Side-chain swaps in a nanobody against a Bremerella PEGA domain protein

A phenylalanine stands out among the valine, methionine and isoleucine side chains on the strands of this site, which belongs to a PEGA domain protein from Bremerella. All structures and binding effects described here are inferred by computation, and none has been measured.

Target sequence: MKTHAFSSLLVLLCLLFSGCGGNGIPRAAVQGTVTLDGKPIESGVIMFIPETVAPVALKITGGHYDSESDVNDRRGAVIGHCSVQIFANRPTGRSYTDVMTGEKMEETKQFVPAKYNERTELTAEVEAGRQTIDFHLES

Starting nanobody: EVQLVESGGGVVQPGGSLRLSCVASRIIYEFNVMAWYRQTPGNQRDWLATIIGPSNAKYADSVKGRFTVSRDNAKNTVYLQMNSLRPEDTALYYCRDEFLQYWGQGTLVTVSS

Predicted structure:
Amino acid sequence: MKTHAFSSLLVLLCLLFSGCGGNGIPRAAVQGTVTLDGKPIESGVIMFIPETVAPVALKITGGHYDSESDVNDRRGAVIGHCSVQIFANRPTGRSYTDVMTGEKMEETKQFVPAKYNERTELTAEVEAGRQTIDFHLES
Amino acid sequence: EVQLVESGGGVVQPGGSLRLSCVASRIIYEFNVMAWYRQTPGNQRDWLATIIGPSNAKYADSVKGRFTVSRDNAKNTVYLQMNSLRPEDTALYYCRDEFLQYWGQGTLVTVSS
Repeated sequence: MKTHAFSSLLVLLCLLFSGCGGNGIPRAAVQGTVTLDGKPIESGVIMFIPETVAPVALKITGGHYDSESDVNDRRGAVIGHCSVQIFANRPTGRSYTDVMTGEKMEETKQFVPAKYNERTELTAEVEAGRQTIDFHLES
Repeated sequence: EVQLVESGGGVVQPGGSLRLSCVASRIIYEFNVMAWYRQTPGNQRDWLATIIGPSNAKYADSVKGRFTVSRDNAKNTVYLQMNSLRPEDTALYYCRDEFLQYWGQGTLVTVSS
């Protein structure tokens, strides 16, 4: 059986393709609605987390995120399978003093369940083109 | 406004280790997303590692197994432990708050004999 020779050729071919890539990681525009228990998440972050490439973090405003409107990175999410994490904070009613500036700040606490962030069960399949991916989360 | 200050850079021989620190001006909540990047002259900043929450970390293939990102929320600090350093790791190293999208000023790492 000559499978080792065939496999070696495939590995060599893959190395040649890798050597040609630059800043050409394929990406697609994503946007969508994010709710928790039927209510929009007014302010938060959604993360699209591929295996070996930098995650894409997009701001959630008024229950909506849109990679094409992000002021710092409009490239979109990496095409392919990724895990998704969603974070949002709300005030606790307590204050603290910022250690660097001396300014009084409101304490906040993350309120999205851990199954949607630290222990995320969320995934996405990002495809070429522009797409809508909505997340309707439940406590 | 968040201010990020990196430190711990220096000159080290190949095979050596360094630990970089990034101190934030605001409390780093356990769900903040912090990352490390590096830049060589004339090139774009390359992503190295991202820490999400207390211990969830992702790494670029070029540093996986050699670099470790961690955090100490009590000190508002994120670390990058760099082991088995190579001359190609010579760069200006930046931390970034991915939630607020702020960069630090950078700390220089030089790996040479």

Numbering is sequential along each chain, not by an antibody scheme, and swaps always refer to the binder. That phenylalanine, target F87, initially meets binder F31 in CDR1 and I52 in CDR2. Binder framework residue W47 lies against the target loop V53 to P55. Each mutant is made from the current lead, the best design so far, and compared with it.

The first mutant, F99L+Q101F, alters CDR3, where F99 rests on target G44 and V45 and Q101 hydrogen-bonds to target N72. Its predicted affinity, set against the starting design, comes out far ahead, and it becomes the current lead. L99 touches target V45 and F87, F101 lies against target A57 and N72, and binder S25 gains a hydrogen bond to target D98. Better coverage of the nonpolar strand surface is a likely reason, though neither swap is isolated.

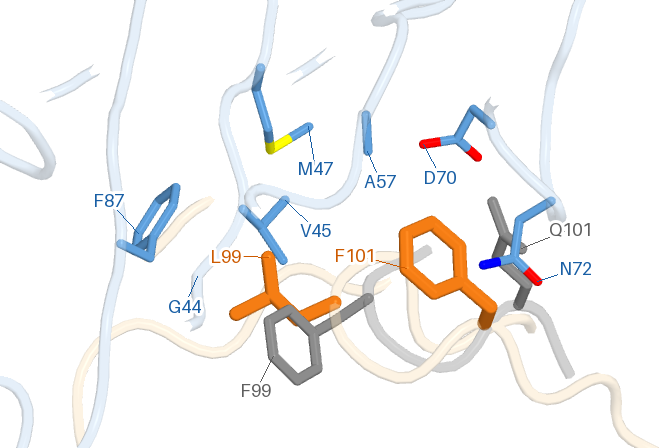
F99L+Q101F near target V45, A57, N72 and F87, with old side chains gray, new ones orange and target residues blue. Dashes in these pictures mark polar contacts in a single prediction; the discussion ignores those that don't recur across predictions.

In I28L+G53S+K58R, CDR1 residue I28 and CDR2 residue G53 start without stable contacts, while K58 in CDR2 leans on target I49. In our computational screen, this mutant is predicted to weaken binding, and it is dropped. L28 remains free, S53 grazes target E118, and R58 still meets target I49. Binder E30 now sits near target E118, so repulsion between carboxylates may contribute.

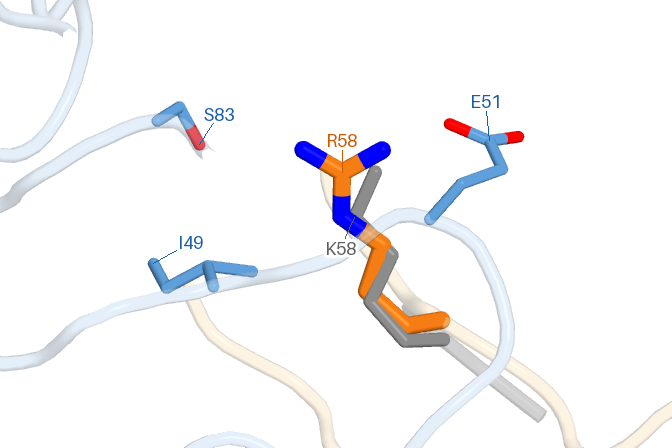
K58R with target I49, E51 and S83.

Y29F+I52L replaces a CDR1 tyrosine that touches target E107 and hydrogen-bonds to the backbone of target T108, along with an isoleucine now resting on target Q85. Relative to the current lead, it probably binds better, by prediction, and both swaps are kept. L52 reaches target I49 as well as Q85, but F29 has no lasting contact and binder F31 loosens from target F87. Leucine's fit may outweigh these losses, although the contacts explain the gain only partly.

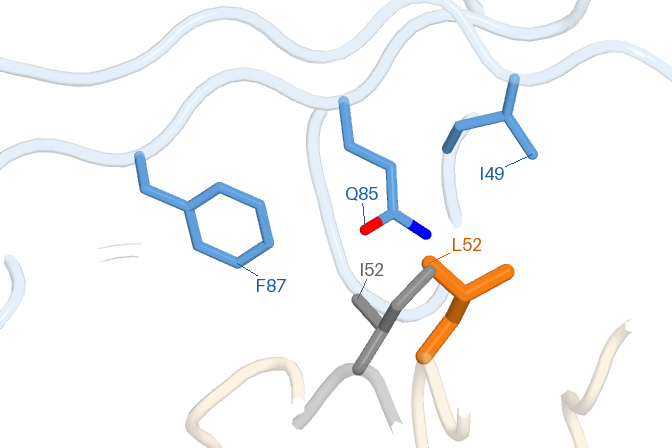
I52L with target I49, Q85 and F87.

I27T+F101L changes I27 in CDR1, which lies on target Y96, and F101, which spans target V45, A57, K59 and N72. As modelled, this mutant may well bind far less tightly than the current lead, which stands. T27 leaves the target and L101 retains only target N72, while binder P54 gains contact with target E118. Both swaps shrink a nonpolar side chain, plausibly leaving less surface buried.

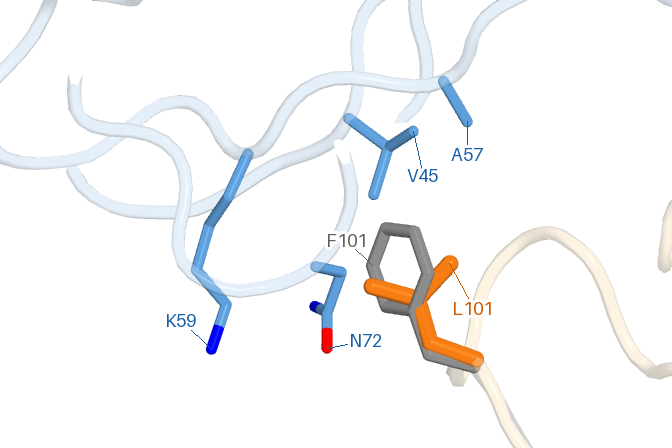
F101L with target V45, A57, K59 and N72.

I28L+L52N+L99V alters the unengaged I28 and two leucines, L52 on target I49 and Q85, and L99 on target V45 and F87. Predicted affinity relative to the current lead falls sharply, and the mutant is discarded. L28 stays free, N52 hydrogen-bonds to target Q85 and touches F87, and binder V99 keeps only target F87. Binder N56 bonds to the backbone of target E118, while binder T50 loses target P55. The new hydrogen bonds apparently cannot repay the lost nonpolar contact.

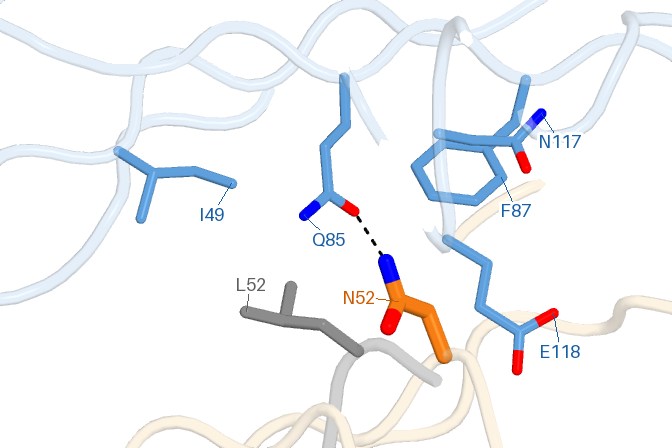
L52N with target I49, Q85, F87 and E118.

I28L+F31D+G53S combines two positions lacking stable contacts with F31, which by now only brushes target F87 and E118. Think of it as a predicted upgrade to binding, with all three swaps carried forward. L28 settles on target Y96, while S53 stays free. D31 forms a salt bridge with target K109 and lies against target Q110, hydrogen-bonding to its backbone. Binder R26 gains a backbone hydrogen bond to target D98 and a salt bridge to target E103. CDR1 as a whole seems better seated, but no single swap can take the credit.

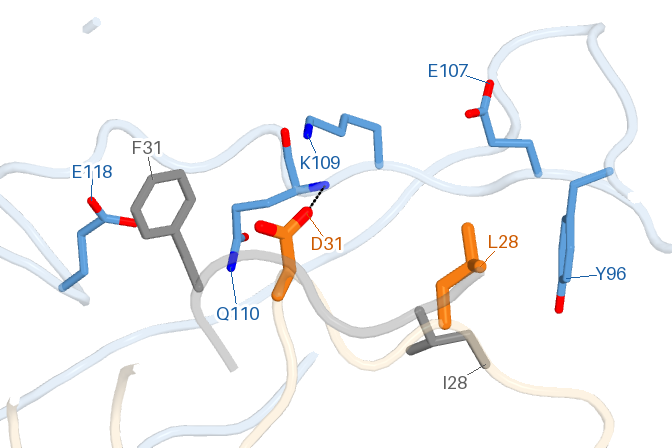
I28L+F31D with target Y96, K109 and Q110.

L28F+R96E enlarges the leucine lying on target Y96 and reverses the charge of a CDR3 arginine that skims target N72. Its computed affinity comes out behind that of the current lead, and neither swap is kept. F28 only grazes target T108, and E96 has no stable partner. Binder I27 gains side contact with target Y96 and binder W47 with target T52, but the hydrogen bonds to target D98 and Q110 disappear. The ring may be too bulky here, though the charge reversal could also matter.

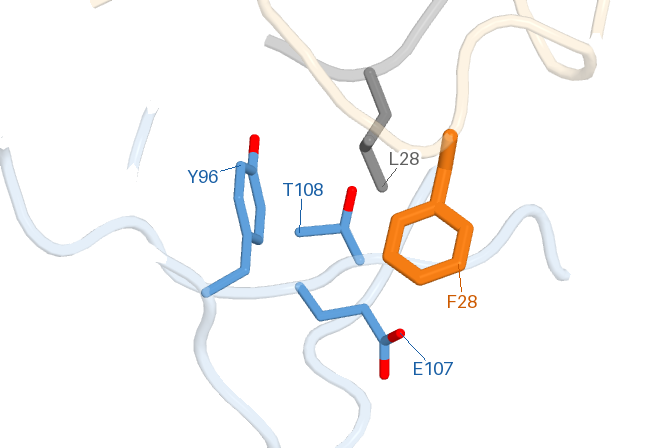
L28F with target Y96, E107 and T108.

I27P+V33R alters CDR1, where the I27 backbone now hydrogen-bonds to target Y96 and V33 sits against target M47 and F87. The screen predicts greatly weakened binding, so the current lead stays. No reliable bound arrangement emerges, so new contacts cannot be assigned. Proline lacks a backbone amide hydrogen and arginine brings bulk and charge to a nonpolar patch, and either could be responsible.

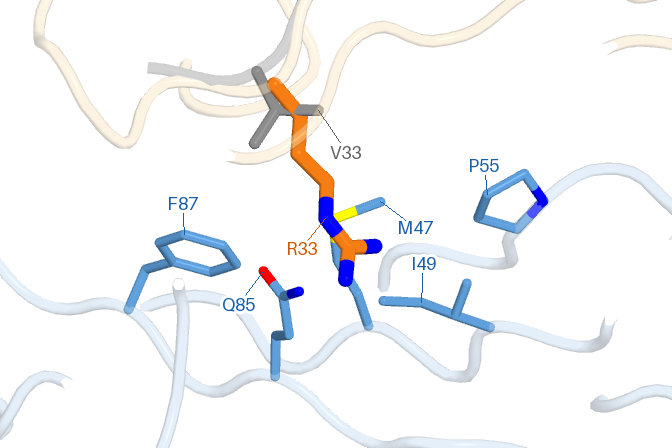
V33R laid onto the earlier design's pose, with target M47, I49 and F87.

L52I+F101G changes L52, currently against target M47 and I49, and the ring covering target V45, A57, K59 and N72. Relative to the current lead, the modelled mutant probably binds far worse, and it is set aside. I52 just reaches target I49 and Q85, and G101 scarcely meets target N72. Losing the ring is a plausible cause, although the return to isoleucine may add to it.

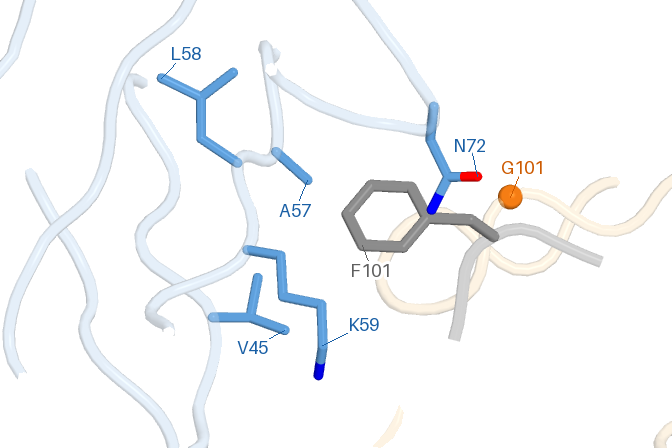
F101G with target V45, A57, K59 and N72.

L52E+L99I replaces the leucine on target M47 and I49 and the leucine on target V45 and F87. This mutant may well bind much less tightly than the current lead, according to the prediction, and is not retained. E52 trades its nonpolar contacts for a hydrogen bond to target Q85, I99 keeps the same partners, and binder F101 adds target L58. Stripping water from a carboxylate beside a nonpolar surface is likely to be costly.

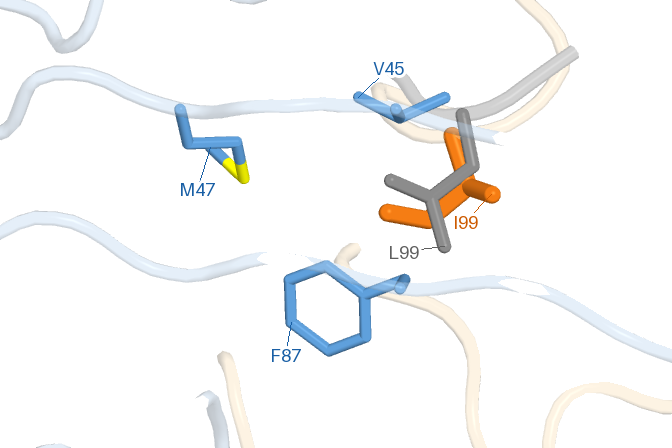
L99I, from L52E+L99I, with target V45, M47 and F87.

L28V+L99I repeats the swap beside target V45 and F87 and shortens the leucine on target Y96. Expected affinity relative to the current lead falls, and both leucines stay. V28 touches target Y96 and E107, and I99 again keeps its partners, so the contacts do not explain the loss. Branching close to the backbone may fit less well at one or both positions.

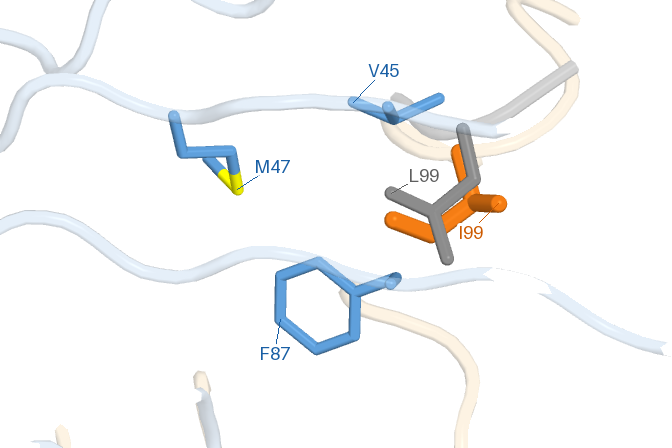
L99I, from L28V+L99I, with target V45, M47 and F87.

R26I+D31N neutralizes two CDR1 residues, R26 at target D98, E103 and M105, and D31 at target K109 and Q110. It amounts to a large predicted downgrade and is dropped. I26 only brushes target Y96, N31 touches target Q110 without the hydrogen bond, and binder L28 loses target Y96. Removing the salt bridges probably loosens the loop.

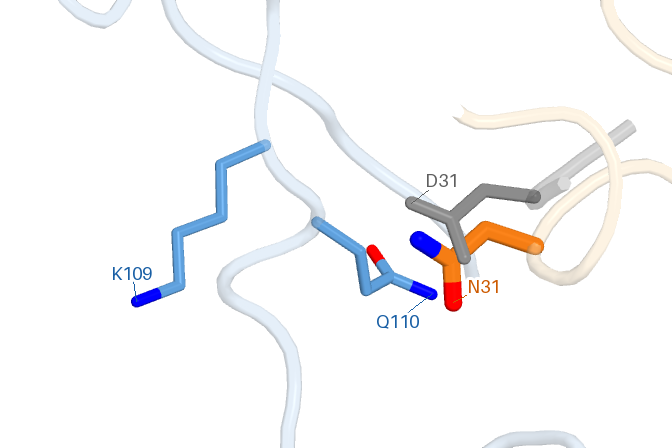
D31N with target K109 and Q110.

F101W changes only the ring lying across target V45, A57, K59 and N72. Its predicted affinity, set against the current lead, comes out ahead, and the swap is adopted. W101 keeps those partners, adds target L58 and hydrogen-bonds to the backbone of target A57. Binder W47 gains target T52, and target M47 passes from binder L52 to L99. The gain belongs to this swap, probably because indole offers both a broader face and an NH donor.

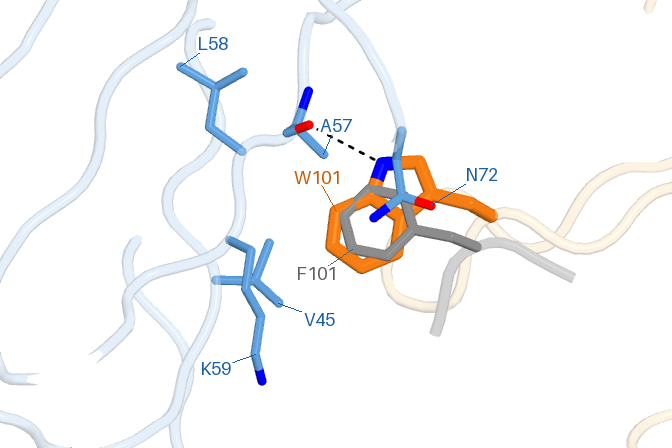
F101W with target V45, A57, L58, K59 and N72.

I27L+D31L replaces I27, whose backbone bonds to target Y96, and D31, which now only skims target N89, T108 and Q110. In the screen it is predicted to weaken binding greatly, leaving the current lead in place. L27 rests on target Y96 without that bond, L31 meets target Q110, and binder S53 meets target E118. Binder R26 loses target D98, E103 and M105, suggesting that the cost lies in disturbing the wider loop.

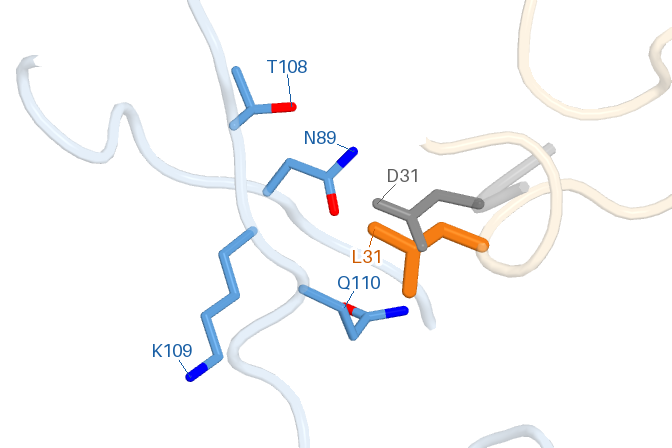
D31L with target N89, T108, K109 and Q110.

R26P+T50I changes the arginine engaging target D98, E103 and M105, and a CDR2 threonine resting on target P55. Relative to the current lead, it is expected to bind far worse and is discarded. The complex cannot be modelled with confidence. Proline removes the charge and restricts the backbone, while isoleucine might crowd target P55, but both explanations are conjecture.

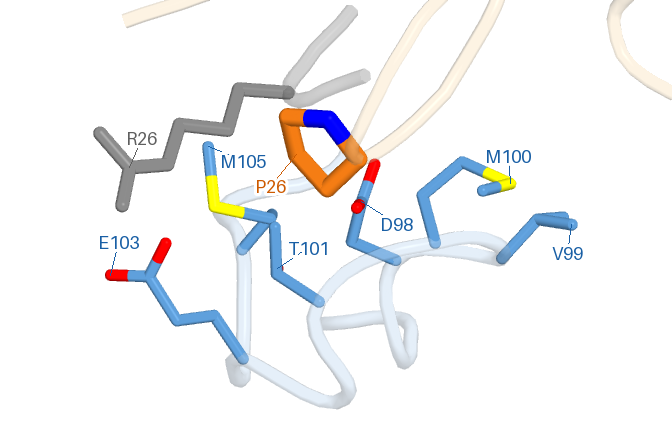
R26P laid onto the earlier design's pose, with target D98, E103 and M105.

K58H+W101M replaces K58, which touches target I49 and now forms a salt bridge with target E51, and the tryptophan over target V45, A57 to K59 and N72. As computed, it may well bind far less tightly than the current lead, and it is not kept. H58 retains only target I49, while M101 meets target D70 and N72, with a backbone hydrogen bond to the latter. The nanobody shifts: its L52 moves from target I49 to F87, its N56 bonds to target Q85, its W47 loses target T52, and its L99 loses target M47. Losing the ring and the charge together may let it slide.

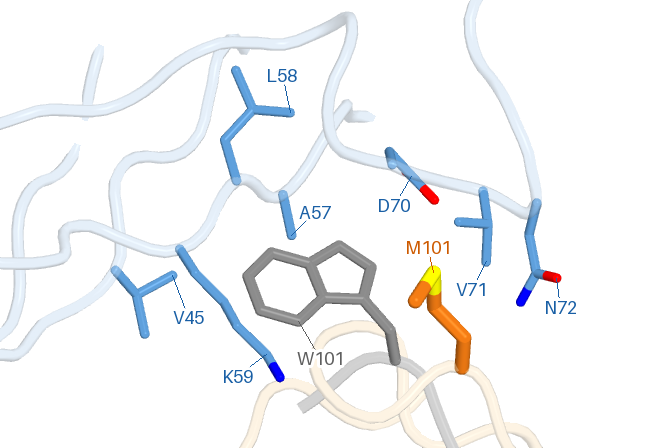
W101M with target V45, A57, K59, D70 and N72.

The best design overall is the F101W mutant, which carries I28L+Y29F+F31D+I52L+G53S+F99L+Q101W relative to the start. It is predicted to bind far better than the starting nanobody, and its interface is modelled with confidence.

Final nanobody: EVQLVESGGGVVQPGGSLRLSCVASRILFEDNVMAWYRQTPGNQRDWLATILSPSNAKYADSVKGRFTVSRDNAKNTVYLQMNSLRPEDTALYYCRDELLWYWGQGTLVTVSS

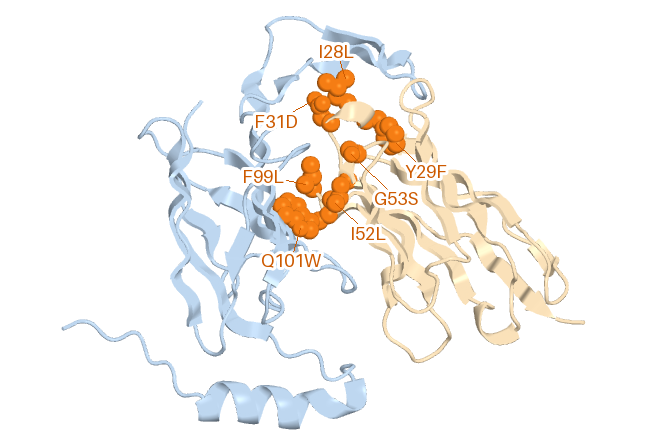
The whole final complex, with the target pale blue, the binder pale orange and side chains that differ from the start as orange spheres.

The predictions favor nonpolar coverage of target V45, M47, I49 and F87 by binder V33, L52 and L99. They also favor a large aromatic at binder position 101, preferably tryptophan bonded to the backbone of target A57, the only preference isolated by a single swap. Around this core, they favor complementary charges, binder R26 at target E103 and binder K58 at target E51, with binder W47 and T50 against the target loop around P55. In CDR1, they favor I27 and L28 beside target Y96 and aspartate at position 31, although its direct contacts fade in the final model.

The predictions disfavor mutants with polar residues at binder position 52, valine or isoleucine at 99, smaller nonaromatic residues at 101, proline at 26 or 27, arginine at 33, or no positive charge at 26. These cautions rest on combined swaps, but they suggest that a new hydrogen bond seldom compensates on this target for lost nonpolar contact or a displaced CDR1.